Designing a minibinder against thiamine-phosphate synthase

The target is thiamine-phosphate synthase from Actinomycetota: MINKLSDLYVITTEISELNRAHTDVAEAALKGGAKIIQYREKNKSAEDIVKQAKQIKILCREYGAIFIVNDHPELAKEVDADGLHLGQNDQDIVKARIMFPEKIIGLSATNLAEAIQAQSLGANYIGAGPIFETPTKTDAAPPFGLEVLSQIAKAVSVPIVAIGGINMSNAAATLAAGADALAVISAIANEKDMVRAAQQFSGVTDESVAAS

The starting binder is: MEEYEFPARIEGDKVIFSDGEEVDLSEYKLLQHIAVGDKKLSDEEIEEKVSKVLPAVEEAKEELREFLKKYPNVIFLVLKNPETGEVTYKVAGL

Folding the sequences together gives this model.
Amino acid sequence: MINKLSDLYVITTEISELNRAHTDVAEAALKGGAKIIQYREKNKSAEDIVKQAKQIKILCREYGAIFIVNDHPELAKEVDADGLHLGQNDQDIVKARIMFPEKIIGLSATNLAEAIQAQSLGANYIGAGPIFETPTKTDAAPPFGLEVLSQIAKAVSVPIVAIGGINMSNAAATLAAGADALAVISAIANEKDMVRAAQQFSGVTDESVAAS
Amino acid sequence: MEEYEFPARIEGDKVIFSDGEEVDLSEYKLLQHIAVGDKKLSDEEIEEKVSKVLPAVEEAKEELREFLKKYPNVIFLVLKNPETGEVTYKVAGL
């Protein structure tokens, strides 16, 4: 279960130029204190996706961390993930809840109205973002900043996982604004020493941050 | 549980309920859903959920209340047939 206290949530990726697989990122994140790992992959064979997800599930079990699959309910079922992360399509949410009555379902929210809606739709946590600008241009939603995050925190009672452009320079402020967990991808996966990078984030999340 | 039946399950877009009824979600507009999973609700919490039931299916309140008291995992769906305009509901254990 996602903790109401601050947690580190790592979304895995591959970094081909550094020879880093999803499992390398997941293991380093877990060694560095990540409590939640999300597997997110859209461009590999079904066989490879199942294999990678199973490997990460084993790692998460070894470290006592929560394993979330992104937007792939059949994979989540196949590998017995602890939860699933989805966008806000009503029928997809209903189908997922029927498939997984007792599992964690997280829902994305790109603004205050969507965050309130995610809670009413039965989300176990809200992935709120993008908070800050990010070099990734695949997201259509503009970043909404810490003021809107604070409004979300006041409006909902389910855990808030902040995502989008989070790094060590803004992590403390994001927690102070009301996030219960920080979701990061490149801020760990692109670092020379991934374990140390994860340790730095975990240190901030563990301290209940005395923000600037 | 006292029943022999399986919980509601899903195949593609089709929900298969424990009584054998099947609903293809792609054929309906989903007006409401209420879901409770792995939580024993107090009477107060149950009445809060029941109070949210859309007026169009007011008769569903008692059935939803009974399911929430009996089962730890419940789903409630309100469905509109876009061709006929008919509004129906289903309550099921999960």

All structures and outcomes here are computed, with no affinity ever measured.

The first candidate changes L to M at position 30, in the binder's fourth strand, and predicted binding is about the same. Leucine lies against the target's D90 and V94, and the similarly hydrophobic methionine keeps both while also reaching Q91. The extra reach brings no evident benefit, so the starting design remains the incumbent.

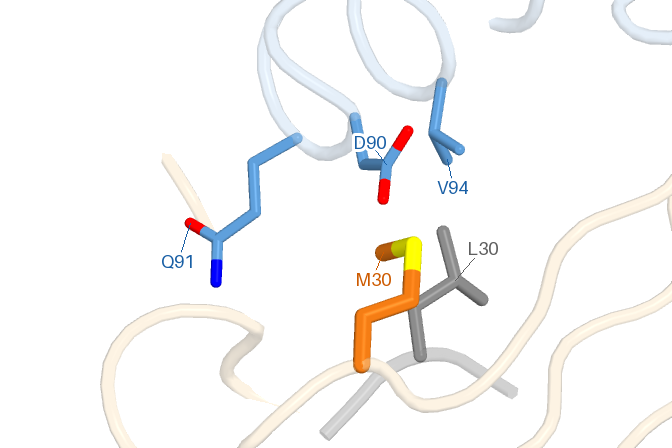
L to M at position 30 beside target D90, Q91 and V94, with the old side chain gray, the new one orange and target residues blue. In every panel, a dashed line is a polar contact in that particular model; only those that persist from model to model count as bonds in the text.

Changing R to P at position 9, in the first strand, is predicted to weaken binding. Arginine only grazes the target's I98, and the proline version cannot be placed reliably on the target. Proline lacks a backbone NH and fits poorly in strands, so the cost may be structural. The mutation is dropped.

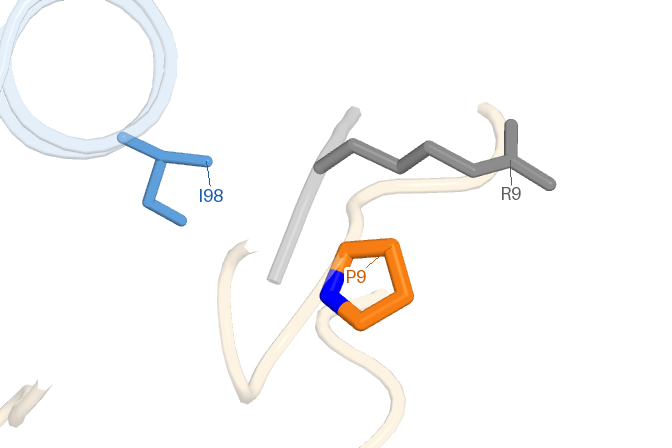
R to P at position 9, with target I98.

Next door, A to F at position 8 is predicted to bind far worse and is also dropped. Alanine makes only marginal contact with the target's I98. An aromatic ring might seem a good partner for isoleucine, but no trustworthy pose emerges, perhaps because the ring has too little room.

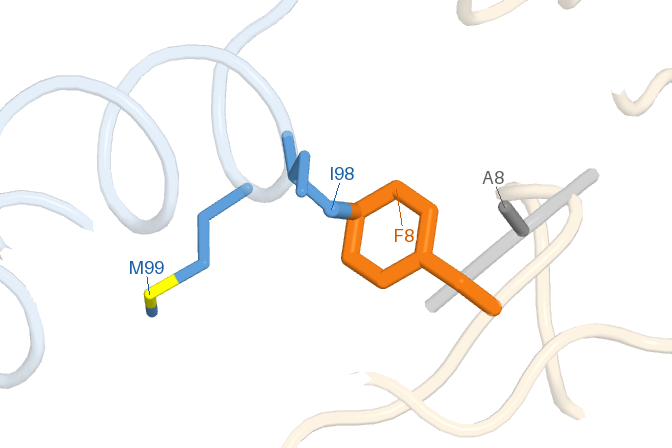
A to F at position 8, with target I98 and M99.

With G to R at position 37, in the fourth strand, predicted binding is weaker. Glycine just brushes the target's P101, while arginine leaves the binder's placement uncertain. The site may need glycine's small size or backbone freedom, and the incumbent keeps it.

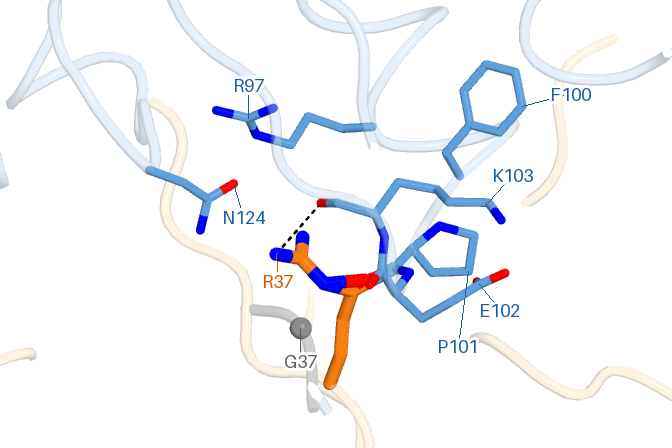
G to R at position 37, with target R97, F100, P101, E102, K103 and N124.

The mutation L to V at position 94, the binder's last residue, is predicted to strengthen binding greatly, and this candidate becomes the incumbent. Leucine rests on the target's R97, I98 and P101, whereas the shorter valine has no lasting contact. The binder shifts, bringing its F6 onto target I98 and P101 and its A8 onto I98. Meanwhile, binder I10 leaves I98 and M99, and binder D13 loses its salt bridge to target K95. Leucine may have been propping the binder in a less favorable position.

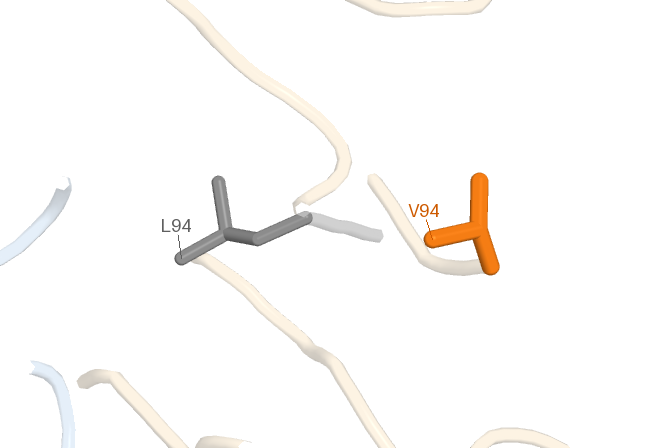
L to V at position 94, with the old binder laid onto the new pose and no target residue close enough to draw.

In this new background, G to T at position 37 is predicted to destabilize the complex severely, so glycine stays. Its backbone hydrogen bonds to the target's E102. Threonine instead bonds to the backbone of P101 and packs against P101 and E102. Binder I10 and V15 pick up target I98 and the bridge from D13 to K95 returns, but binder K29 loses a salt bridge to D90 and binder H33 leaves target V94. As with arginine, a side chain here seems to disturb the fit.

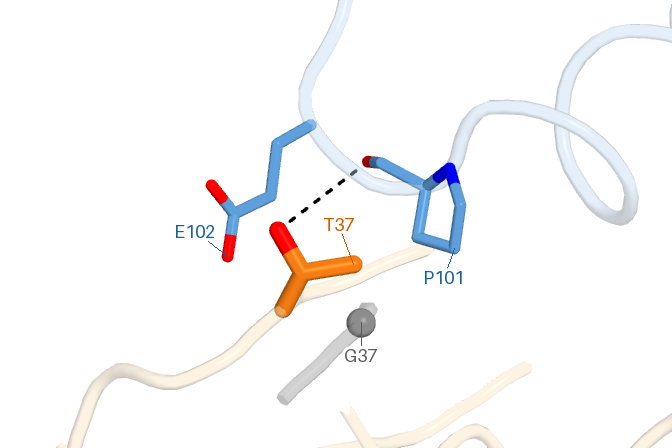
G to T at position 37, with target P101 and E102.

A candidate with Q to E at position 32, also in the fourth strand, is expected to be a much weaker binder and is set aside. Glutamine skims the target's S120 and L121, while glutamate holds no consistent contact, though binder I10 gains target I98. These small changes do not explain so large a loss, but the added negative charge could contribute.

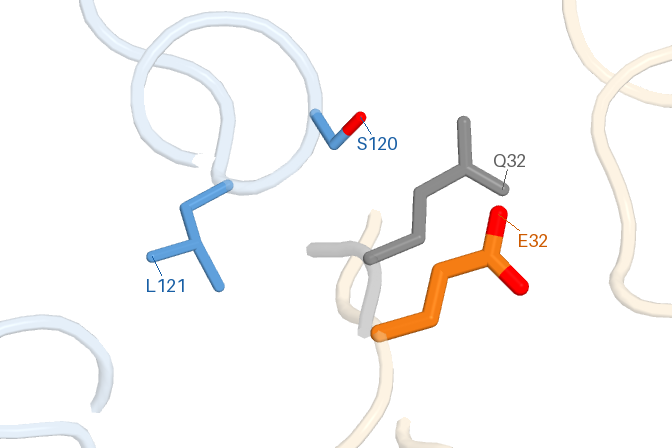
Q to E at position 32, with target S120 and L121.

Swapping I to M at position 10, in the first strand, is predicted to stabilize the complex, giving a new incumbent. Isoleucine packs against the target's K95, and methionine keeps that contact and adds I98. A longer, unbranched chain plausibly suits the span between lysine's hydrocarbon stem and the exposed isoleucine.

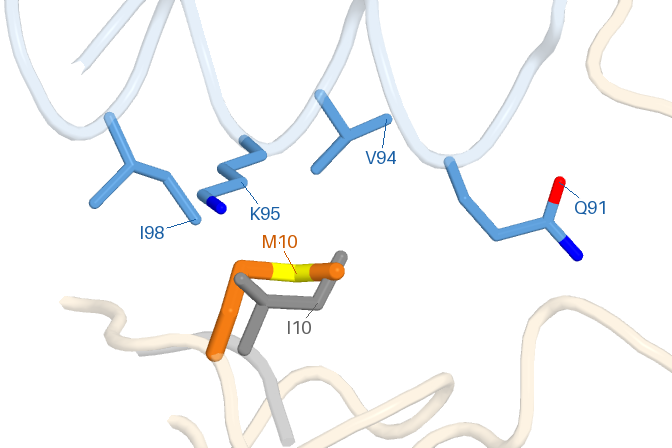
I to M at position 10, with target Q91, V94, K95 and I98.

Predicted binding hardly moves with R to K at position 65, in the binder's second helix. Neither residue makes sustained contact with the target, and the positive charge is preserved. The incumbent stands.

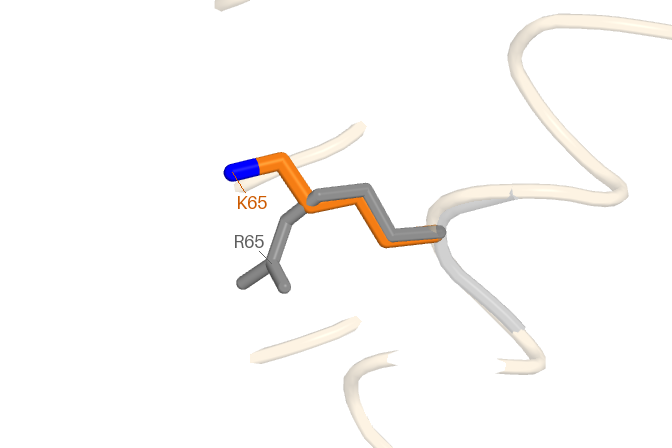
R to K at position 65, with no target residue close enough to draw.

The loop mutation Y to H at position 28 leaves predicted binding essentially unchanged and is not kept. Either ring only grazes the target's D90, which suggests a peripheral role. Binder M10 gains contact with target V94, to no apparent advantage.

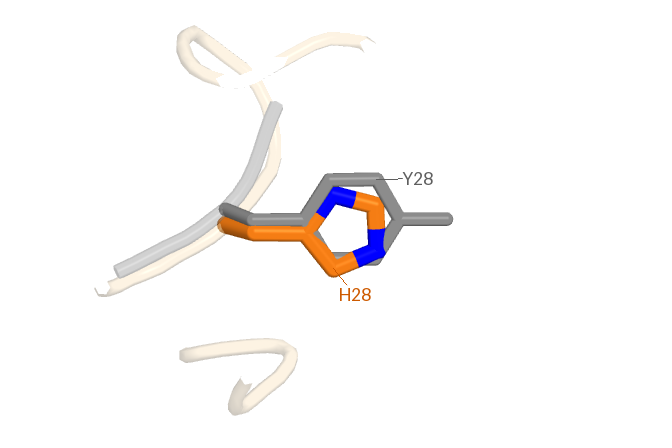
Y to H at position 28, with no target residue near enough to show.

With A to L at position 35, in the fourth strand, the design is predicted to bind far worse. Both residues pack against the target's R97, but with leucine the binder shifts. Its Y4 reaches target E102, M10 reaches M99 and D13 bridges to K95, while D13 leaves Q91 and binder L25 leaves target Q91 and V94. The extra bulk probably levers the binder out of place, so alanine stays.

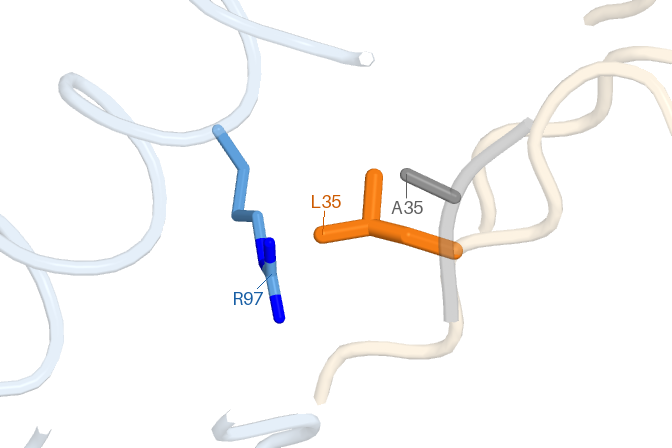
A to L at position 35, with target R97.

At the same site, A to E at position 35 is predicted to weaken binding sharply. Glutamate keeps alanine's packing on the target's R97 and adds a salt bridge to it, which looks attractive. Yet both a hydrophobic and a charge-matched replacement fare badly, suggesting that small size matters most here. Alanine is retained again.

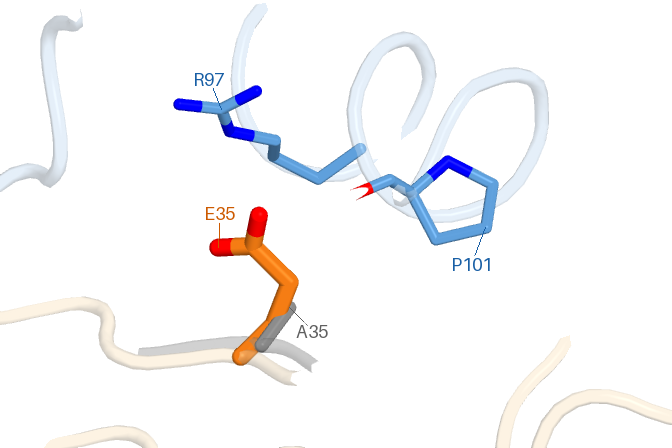
A to E at position 35, with target R97 and P101.

For H to L at position 33, in the same strand, predicted binding is stronger, and the candidate takes over as incumbent. Histidine packs against the target's R97 and L121, with a hydrogen bond from its backbone to that of S120. Leucine keeps all of this and adds target I93 and V94. This largely hydrophobic patch probably suits leucine better than a polar ring. Elsewhere, binder M10 gains target V94 and binder K39 settles against E102.

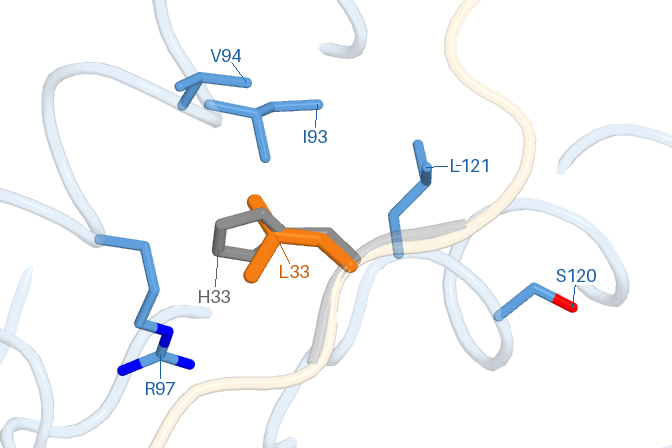
H to L at position 33, with target I93, V94, R97, S120 and L121.

Changing L to M at position 77, in the fifth strand, makes little difference to predicted binding. Methionine turns a glancing contact with the target's V94 into real packing, while binder K39 loses its packing on E102. The effects may cancel or may both be minor, and leucine stays.

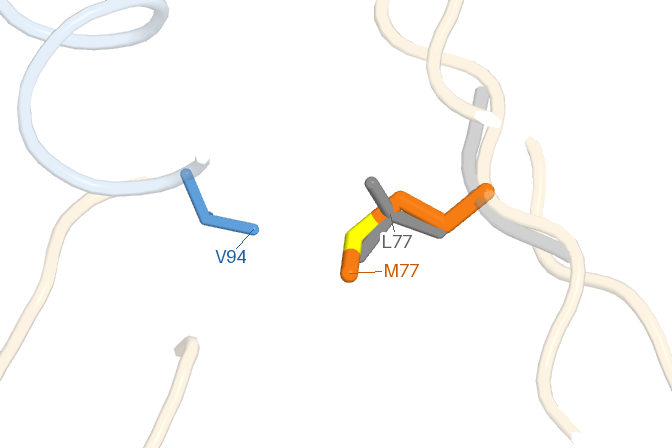
L to M at position 77, with target V94.

A candidate with F to E at position 6, in a loop, is expected to bind about as well as the incumbent and is not adopted. Phenylalanine covers the target's I98 and P101, whereas glutamate only brushes I98. The ring's contacts therefore appear dispensable in this background, even though they arrived with the predicted gain from shortening binder residue 94.

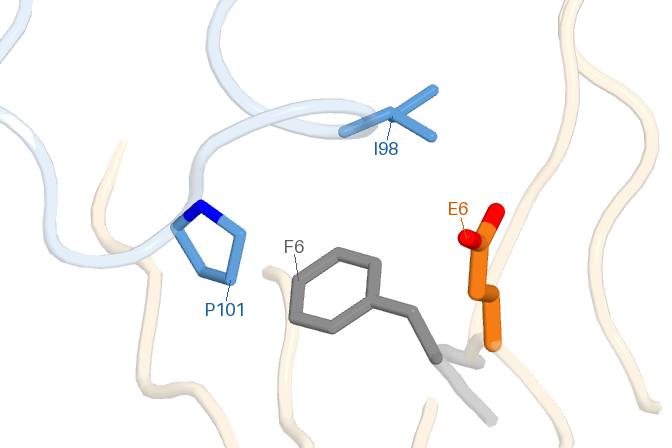
F to E at position 6, with target I98 and P101.

Replacing R with K at position 9 is neutral for predicted binding, so arginine remains. Both make only slight contact with the target's I98. Lysine preserves the charge and an ordinary backbone, consistent with the idea that proline disrupted the strand.

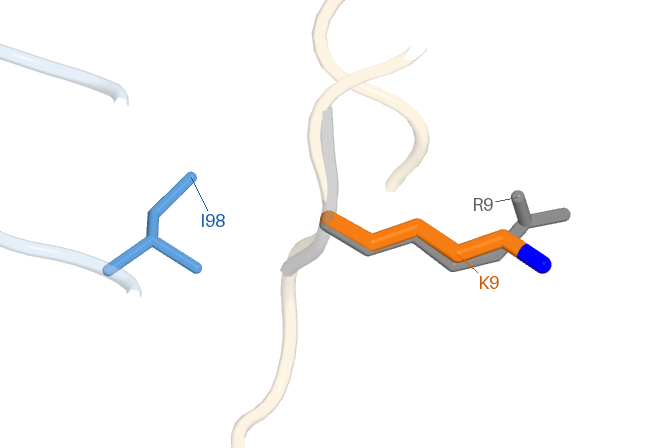
R to K at position 9, with target I98.

With D to N at position 13, in a loop, predicted binding holds roughly level, and the incumbent is unchanged. Both side chains lie against the target's Q91, so the negative charge seems unnecessary in this pose. Binder M10 loses contact with target V94 without a noticeable cost.

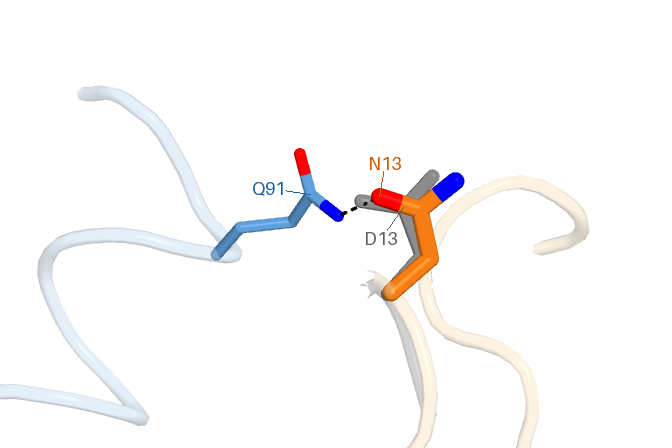
D to N at position 13, with target Q91.

The best design overall carries L to V at position 94, I to M at position 10 and H to L at position 33. It is predicted to bind far better than the starting design, with a confidently modelled interface.

Its sequence is: MEEYEFPARMEGDKVIFSDGEEVDLSEYKLLQLIAVGDKKLSDEEIEEKVSKVLPAVEEAKEELREFLKKYPNVIFLVLKNPETGEVTYKVAGV

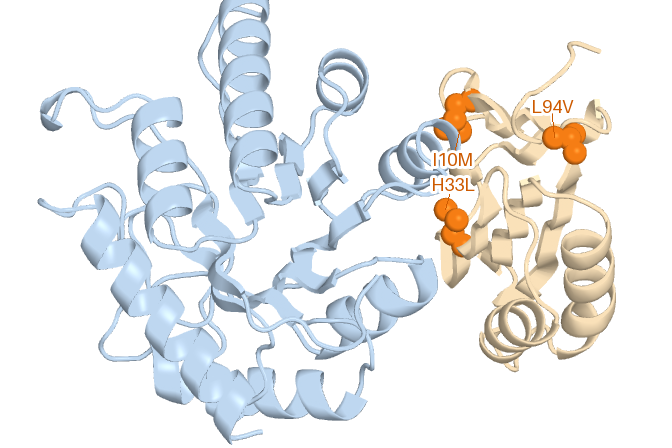
The whole final complex, with the target pale blue, the binder pale orange and side chains that differ from the start as orange spheres.

For this target, the predictions favor close hydrophobic cover of the helix bearing I93, V94, R97 and I98, together with nearby L121. On the binder, that means a flexible methionine at position 10, lying across target Q91, V94, K95 and I98, and leucine at position 33, against target I93, V94, R97 and L121. Binder L25, L30 and I75 complete the patch, and methionine serves equally well at 30. Around it, the backbones of binder residues 30, 33 and 37 hydrogen bond to target D90, S120 and E102 respectively, and binder K39 forms a salt bridge with E102.

The predictions also favor small residues where the fit appears tight: alanine at binder positions 8 and 35, glycine at 37, and valine over leucine at 94. They argue against added bulk at those sites, even when it offers a salt bridge or hydrogen bond, and against proline at position 9 or glutamate at 32.